# Side-chain replacements in a minibinder against a DNA binding protein

A phenylalanine is the lone aromatic residue of the site considered here, a patch on a DNA binding protein where isoleucines and leucines lie among charged side chains. The binder is a 77-residue miniprotein that faces it with two helices.

Target sequence: MITNKLKSILALKGLTFADYARKLEIKPQSLQTKAKKNAYKISDLIEFCELTETKLSITDENNKIIIEFNKDDLL

Starting binder: SNEDDKLILIITDGDSTEEAAAKARAVLAEAKKTGKAVEVELVVGGETETKTAKDLEDILLIIIWAIINFLAAKKNQ

Structure prediction before any mutation:
Amino acid sequence: MITNKLKSILALKGLTFADYARKLEIKPQSLQTKAKKNAYKISDLIEFCELTETKLSITDENNKIIIEFNKDDLL
Amino acid sequence: SNEDDKLILIITDGDSTEEAAAKARAVLAEAKKTGKAVEVELVVGGETETKTAKDLEDILLIIIWAIINFLAAKKNQ
């Protein structure tokens, strides 16, 4: 389910799931396993958003951004 | 003794969404600098739920958990 959303965003940006595996510095098969098991870490999603130039955030019911995460949270 | 070196994040009914987020950001930043564990206490409706996280991934997850549950609880007020 979430994997389909990630693949859709990658396609929109002209990127592939292999590009995502390279961003995470893991083998493509390891990413396929994460995808199949829905085993993404928060850090994996932060890296995804950096790769795709999108944002990872929690919003309220009015779409106000309450908190946003980025690569600096990983360093 | 000095082994109780952990950061405490307390989010309550009295917090605004901006205050809760600001406290969460501050604790996350300090946890990164210091490597300390983070204990989160969510106090809503007279109930308290506490979780502790000891690495960065768990800290991110517990902060996300706290903010999401805080927002859900405030919506039901």

All structures and binding outcomes here are computational predictions, and none is a measurement. Replacements are always in the binder, and each variant is compared with the working design, the best sequence so far.

## 1. Positions 17, 21, 54 and 56

The first variant changes threonine 17 to alanine, alanine 21 to glycine, lysine 54 to tyrosine and leucine 56 to arginine. The predicted outcome is a gain, and this becomes the working design. Arg56 keeps the leucine's packing against target Leu74 and adds a hydrogen bond to the backbone of target Asp73. Ala17 and Gly21 only graze target Ile66, and Tyr54 makes no lasting contact. The new bond may help, although its effect is not isolated.

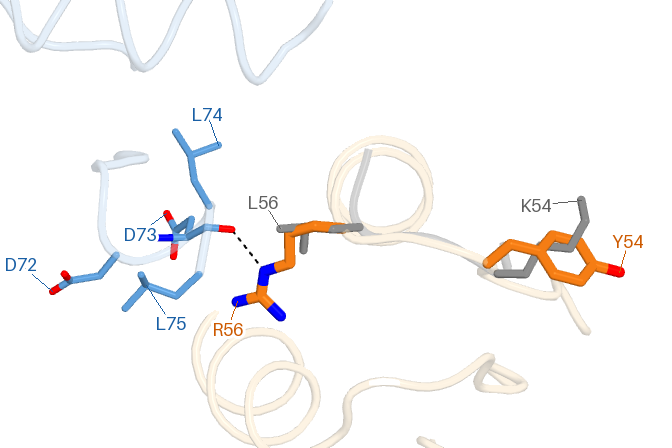
Leucine 56 to arginine and lysine 54 to tyrosine with target Asp72 to Leu75, showing old side chains in gray, new ones in orange and the target in blue. Each close-up shows one of several predicted models, with close polar atoms joined by dashes; the text follows the consensus of the predictions, so the two can differ.

## 2. Positions 64 and 71

The sequence changing isoleucine 64 to lysine and leucine 71 to glutamate is predicted to bind far more loosely, with no reliable placement. Ile64 ordinarily sits against target Ile42, Ile58 and Phe69, and Leu71 against target Asp60 and Ile66. Burying charge on this largely hydrophobic surface is probably costly.

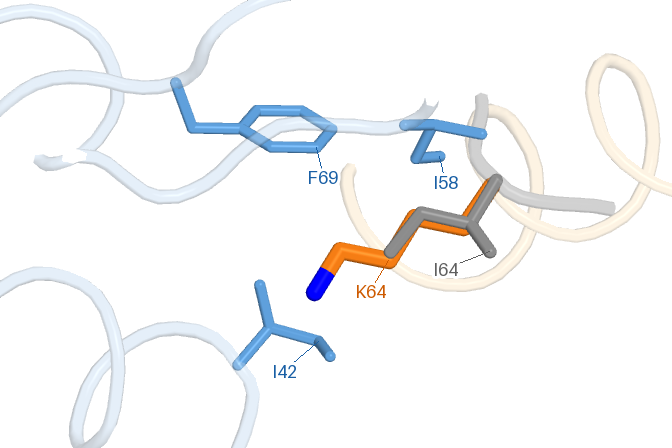
Isoleucine 64 to lysine, overlaid on the earlier pose, with target Ile42, Ile58 and Phe69.

## 3. Positions 26 and 29

Changing alanine 26 to asparagine and alanine 29 to lysine gives a computed gain in affinity, and both are retained. Neither first-helix position holds a contact with the target before or after, so the contacts leave the gain unexplained.

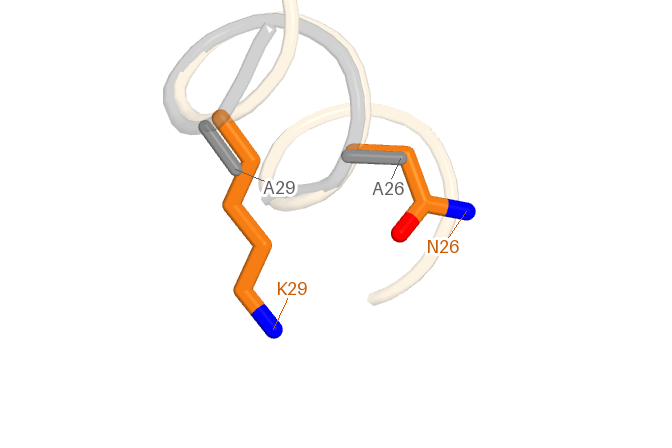
Alanine 26 to asparagine and alanine 29 to lysine, with no target residue close enough to draw.

## 4. Positions 20 and 61

With alanine 20 to lysine and leucine 61 to methionine, predicted binding worsens. Lys20 brushes target Ile66 and Met61 rests on target Ile42, as their predecessors do. Binder Lys74 gains a salt bridge to target Glu61, but binder Leu60, Ile63 and Phe70 each lose hydrophobic packing, which may outweigh it.

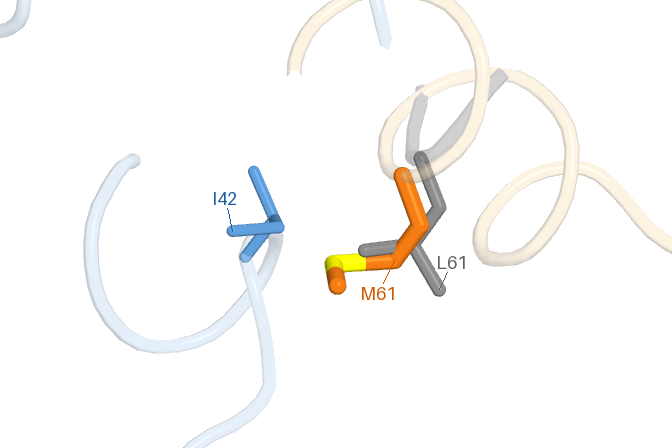
Leucine 61 to methionine beside target Ile42.

## 5. Positions 14, 19, 47 and 72

For glycine 14 to lysine, glutamate 19 to glutamine, glutamate 47 to lysine and alanine 72 to lysine, the modelled outcome is a gain, and all are carried forward. None engages the target directly. Binder Lys32 gains a hydrogen bond to the backbone of target Leu74, while some packing disappears elsewhere. The added positive charge might suit the site's acidic residues.

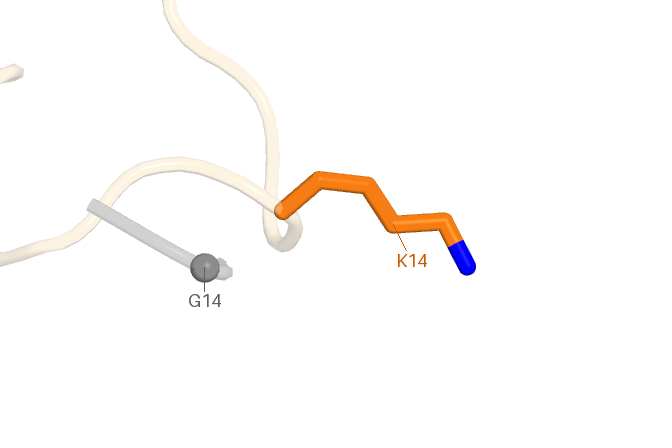
Glycine 14 to lysine, with no target residue within drawing range.

## 6. Positions 24 and 57

The sequence changing alanine 24 to leucine and glutamate 57 to isoleucine is expected to bind much more loosely, and its position is uncertain. Binder Glu57 hydrogen bonds to the backbone of target Ile42 and Ser43 and to the serine side chain, which isoleucine cannot do. Leu24 also adds bulk near target Ile67.

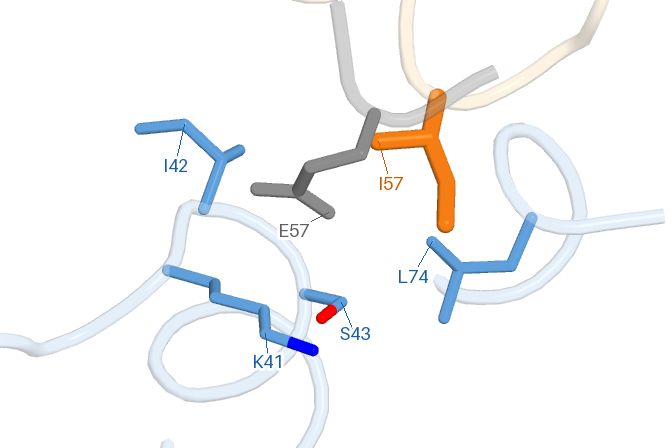
Glutamate 57 to isoleucine with target Lys41, Ile42, Ser43 and Leu74.

## 7. Positions 8, 21, 31 and 61

Isoleucine 8 to lysine, glycine 21 to valine, alanine 31 to serine and leucine 61 to glutamine bring a large predicted loss in affinity, without a dependable pose. Valine may crowd target Ile66, and glutamine puts a polar group where leucine meets target Ile42. Positions 8 and 31 lie off the interface but could affect folding.

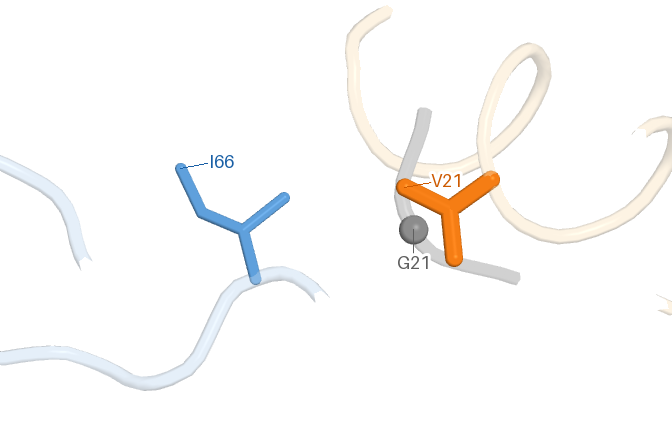
Glycine 21 to valine beside target Ile66.

## 8. Positions 56 and 57

With arginine 56 to glutamate and glutamate 57 to leucine, computed binding worsens sharply and no convincing complex emerges. Leucine cannot supply the hydrogen bonds to target Ile42 and Ser43. Glu56 cannot donate arginine's bond to target Asp73 and may repel that residue.

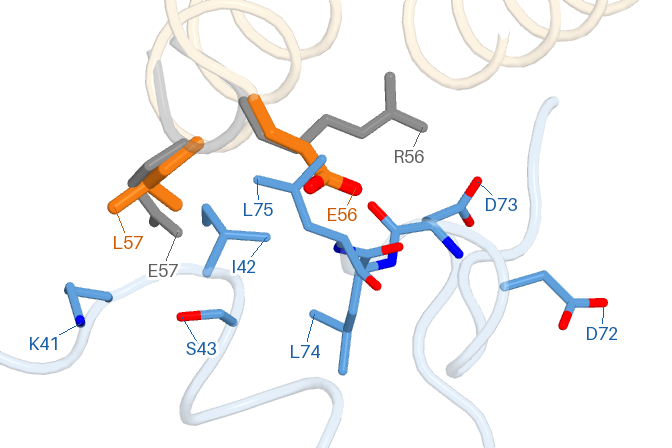
Arginine 56 to glutamate and glutamate 57 to leucine, overlaid on the earlier pose, with target Lys41 to Ser43 and Asp72 to Leu75.

## 9. Positions 17, 18, 56 and 60

For alanine 17 to isoleucine, glutamate 18 to leucine, arginine 56 to aspartate and leucine 60 to glutamate, the predicted outcome is a large loss, with placement unresolved. Glu60 charges a position that packs against target Ile42 and Phe69, and Asp56 faces the acidic target Asp73. Either could outweigh the first-helix replacements near target Lys64 and Ile66.

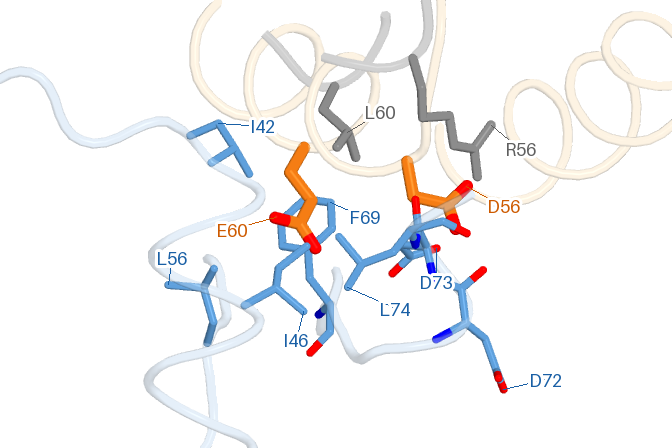
Leucine 60 to glutamate and arginine 56 to aspartate, overlaid on the earlier pose, with target residues including Ile42, Phe69 and Asp73.

## 10. Positions 17, 24, 25 and 71

The sequence changing alanine 17 to lysine, alanine 24 to glutamate, arginine 25 to methionine and leucine 71 to lysine is modelled as binding far more loosely, in no trustworthy orientation. Methionine cannot reproduce arginine's salt bridge to target Asp73 or its hydrogen bond to the backbone of target Glu68. The other replacements bring charges up to target Ile66 and Ile67, probably compounding the loss.

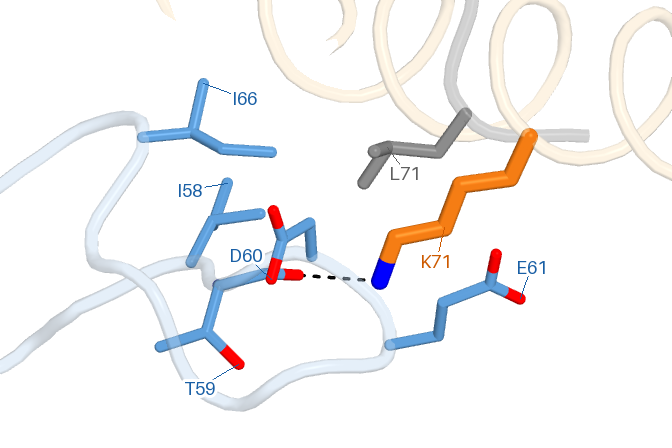
Leucine 71 to lysine with target Ile58 to Glu61 and Ile66.

## 11. Positions 57 and 60

Glutamate 57 to isoleucine and leucine 60 to proline produce a steep fall in computed affinity and no settled pose. The polar link to target Ser43 is again removed, and proline probably distorts the second helix where it meets target Ile42 and Phe69.

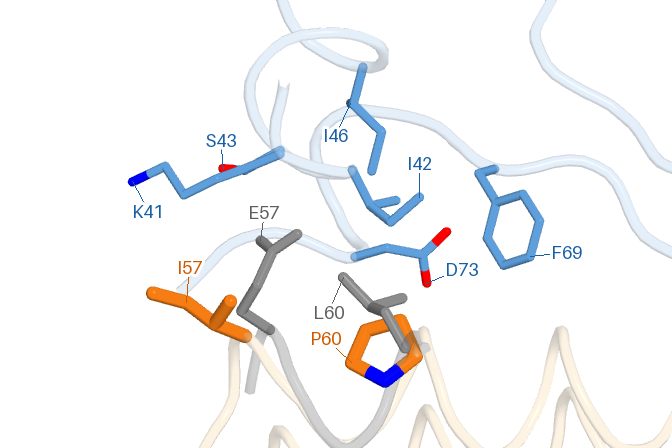
Glutamate 57 to isoleucine and leucine 60 to proline, overlaid on the earlier pose, with target residues including Ile42, Ser43 and Phe69.

## 12. Positions 13 and 56

With aspartate 13 to proline and arginine 56 to tyrosine, predicted binding improves, and the working design takes both. Tyr56 preserves the hydrogen bond to the backbone of target Asp73 and the packing on target Leu75, and now also lies against Asp73. This broader contact may explain the gain, though Pro13, in a loop off the interface, could contribute.

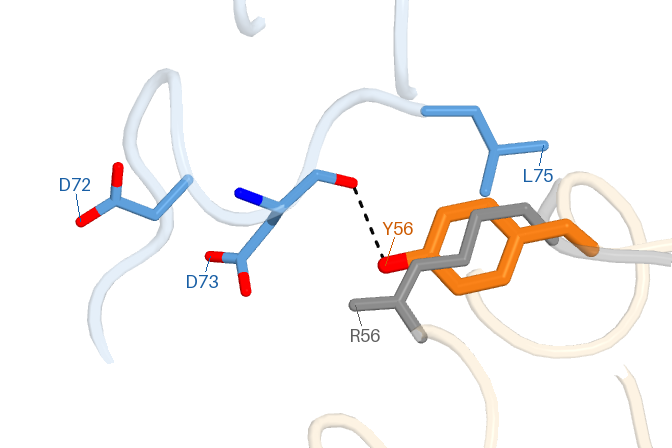
Arginine 56 to tyrosine with target Asp72, Asp73 and Leu75.

## 13. Positions 21, 25, 43 and 56

For glycine 21 to valine, arginine 25 to lysine, valine 43 to asparagine and tyrosine 56 to leucine, the computed outcome is a heavy loss, with the pose in doubt. Leu56 cannot hydrogen bond to target Asp73, but the starting design docks with leucine there. Crowding by Val21, the shorter reach of Lys25 or disturbance of a binder strand by Asn43 probably contributes.

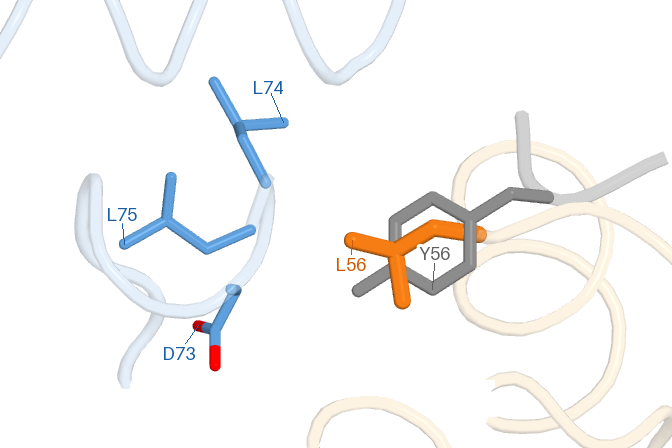
Tyrosine 56 to leucine with target Asp73, Leu74 and Leu75.

## 14. Positions 6, 17, 25 and 54

The sequence changing lysine 6 to leucine, alanine 17 to proline, arginine 25 to glutamine and tyrosine 54 to glutamate is predicted to bind more loosely. Gln25 keeps the contacts with target Ile67 and Glu68 but loses the salt bridge to target Asp73, a plausible cause. Pro17 still meets target Ile66, and positions 6 and 54 remain out of contact.

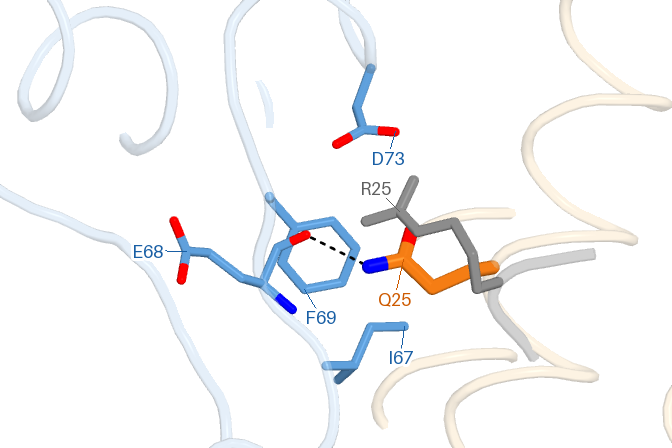
Arginine 25 to glutamine with target Ile67, Glu68, Phe69 and Asp73.

## 15. Positions 67 and 68

Isoleucine 67 to proline and isoleucine 68 to valine give a large modelled loss in affinity and no credible docking. Both binder isoleucines rest on target Ile58. Proline probably kinks their helix, while valine offers less surface.

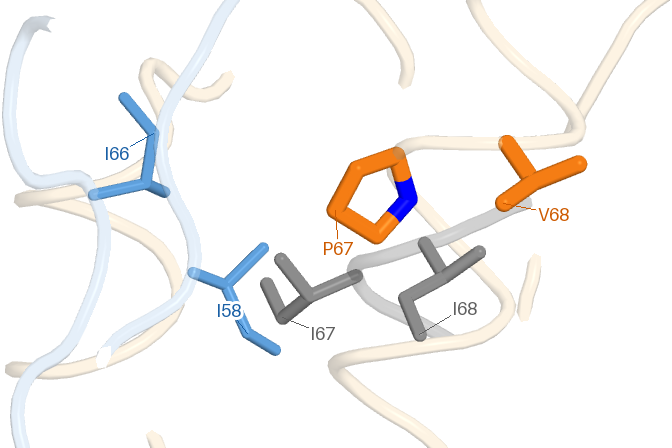
Isoleucine 67 to proline and isoleucine 68 to valine, overlaid on the earlier pose, with target Ile58 and Ile66.

## 16. Positions 17, 25, 28 and 57

With alanine 17 to valine, arginine 25 to lysine, leucine 28 to isoleucine and glutamate 57 to lysine, expected binding worsens greatly and placement is unreliable. The first three conservatively alter residues touching target Ile66, Ile67 and Phe69. The likelier cause is Lys57, which cannot accept glutamate's hydrogen bonds and brings a like charge near target Lys41.

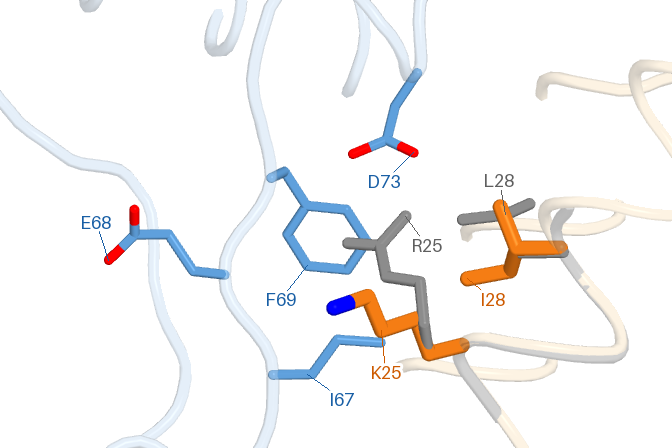
Arginine 25 to lysine and leucine 28 to isoleucine, overlaid on the earlier pose, with target Ile67 to Phe69 and Asp73.

## 17. Positions 57 and 68

For glutamate 57 to isoleucine and isoleucine 68 to histidine, the predicted outcome is a severe loss, with no well-defined complex. Histidine is a more polar partner for target Ile58. Every variant lacking binder Glu57 fares similarly, which implicates its hydrogen bonds, although it is never replaced alone.

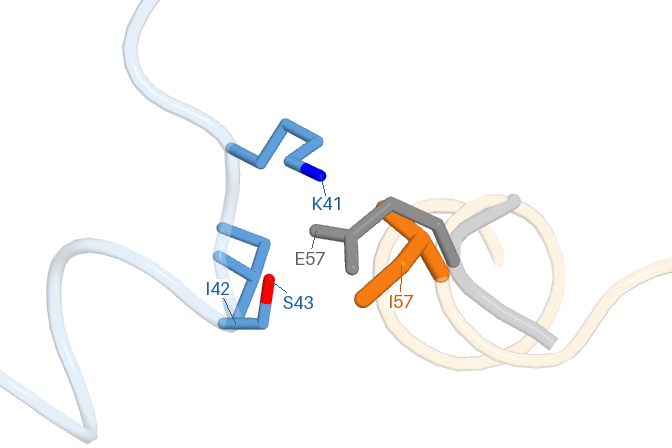
Glutamate 57 to isoleucine, overlaid on the earlier pose, with target Lys41, Ile42 and Ser43.

## 18. Positions 56 and 61

The sequence changing tyrosine 56 to aspartate and leucine 61 to proline is computed to bind far more loosely, in an uncertain position. Aspartate exchanges the ring on target Asp73 and Leu75 for a probably repulsive charge, and proline may disrupt the helix at target Ile42.

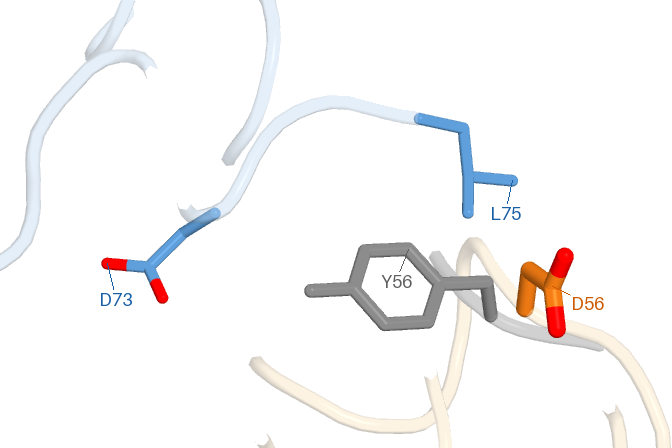
Tyrosine 56 to aspartate, overlaid on the earlier pose, with target Asp73 and Leu75.

## 19. Positions 21, 32, 56 and 64

Glycine 21 to isoleucine, lysine 32 to leucine, tyrosine 56 to tryptophan and isoleucine 64 to tyrosine cause a large predicted loss in affinity, without a believable pose. Leucine cannot make lysine's hydrogen bonds to the backbone of target Asp72 and Leu74. The other replacements add bulk, which may overfill the interface, particularly among target Ile42, Ile58 and Phe69.

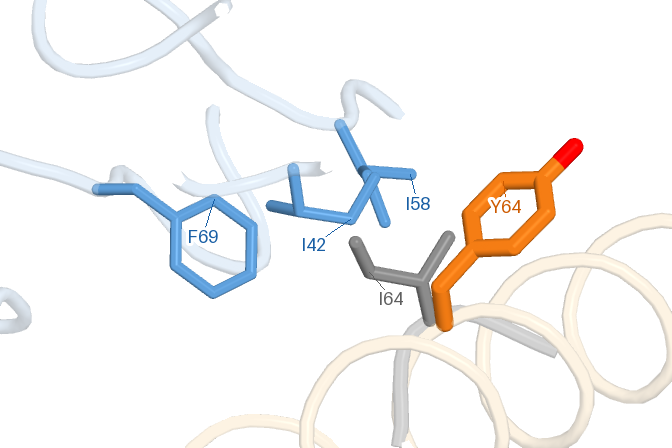
Isoleucine 64 to tyrosine, overlaid on the earlier pose, with target Ile42, Ile58 and Phe69.

## The resulting design and what the target favors

The best design is variant 12, which also inherits variants 1, 3 and 5. It is predicted to bind far better than the start, through a confidently modelled interface.

Final binder: SNEDDKLILIITPKDSAEQAGAKARNVLKEAKKTGKAVEVELVVGGKTETKTAYDYEDILLIIIWAIINFLKAKKNQ

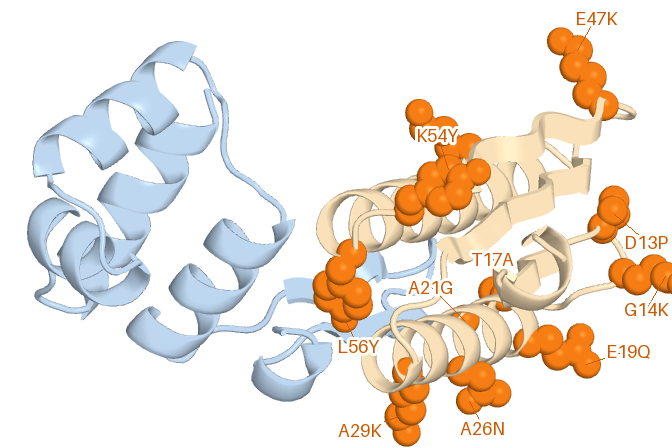
The final complex, with the target pale blue, the binder pale orange and side chains that differ from the start as orange spheres.

The predictions favor a hydrophobic center, with binder leucines at 28, 60, 61 and 71 and isoleucines at 64, 67 and 68 covering target Ile42, Ile58, Ile66 and Phe69. Small residues suit binder positions 17, 21 and 24, beside target Ile66 and Ile67.

Around this center they favor polar anchors on the binder: Glu57 accepting hydrogen bonds at target Ile42 and Ser43, Arg25 pairing with target Asp73, and Lys32 and Tyr56 combining hydrogen bonds with packing along the target's C-terminal end.

Since replacements always come in groups, individual preferences remain inferences. On that basis, the predictions argue against charge in the hydrophobic center, proline within the second helix, bulk at 21, an acidic residue at 56 and the loss of Glu57 or Arg25.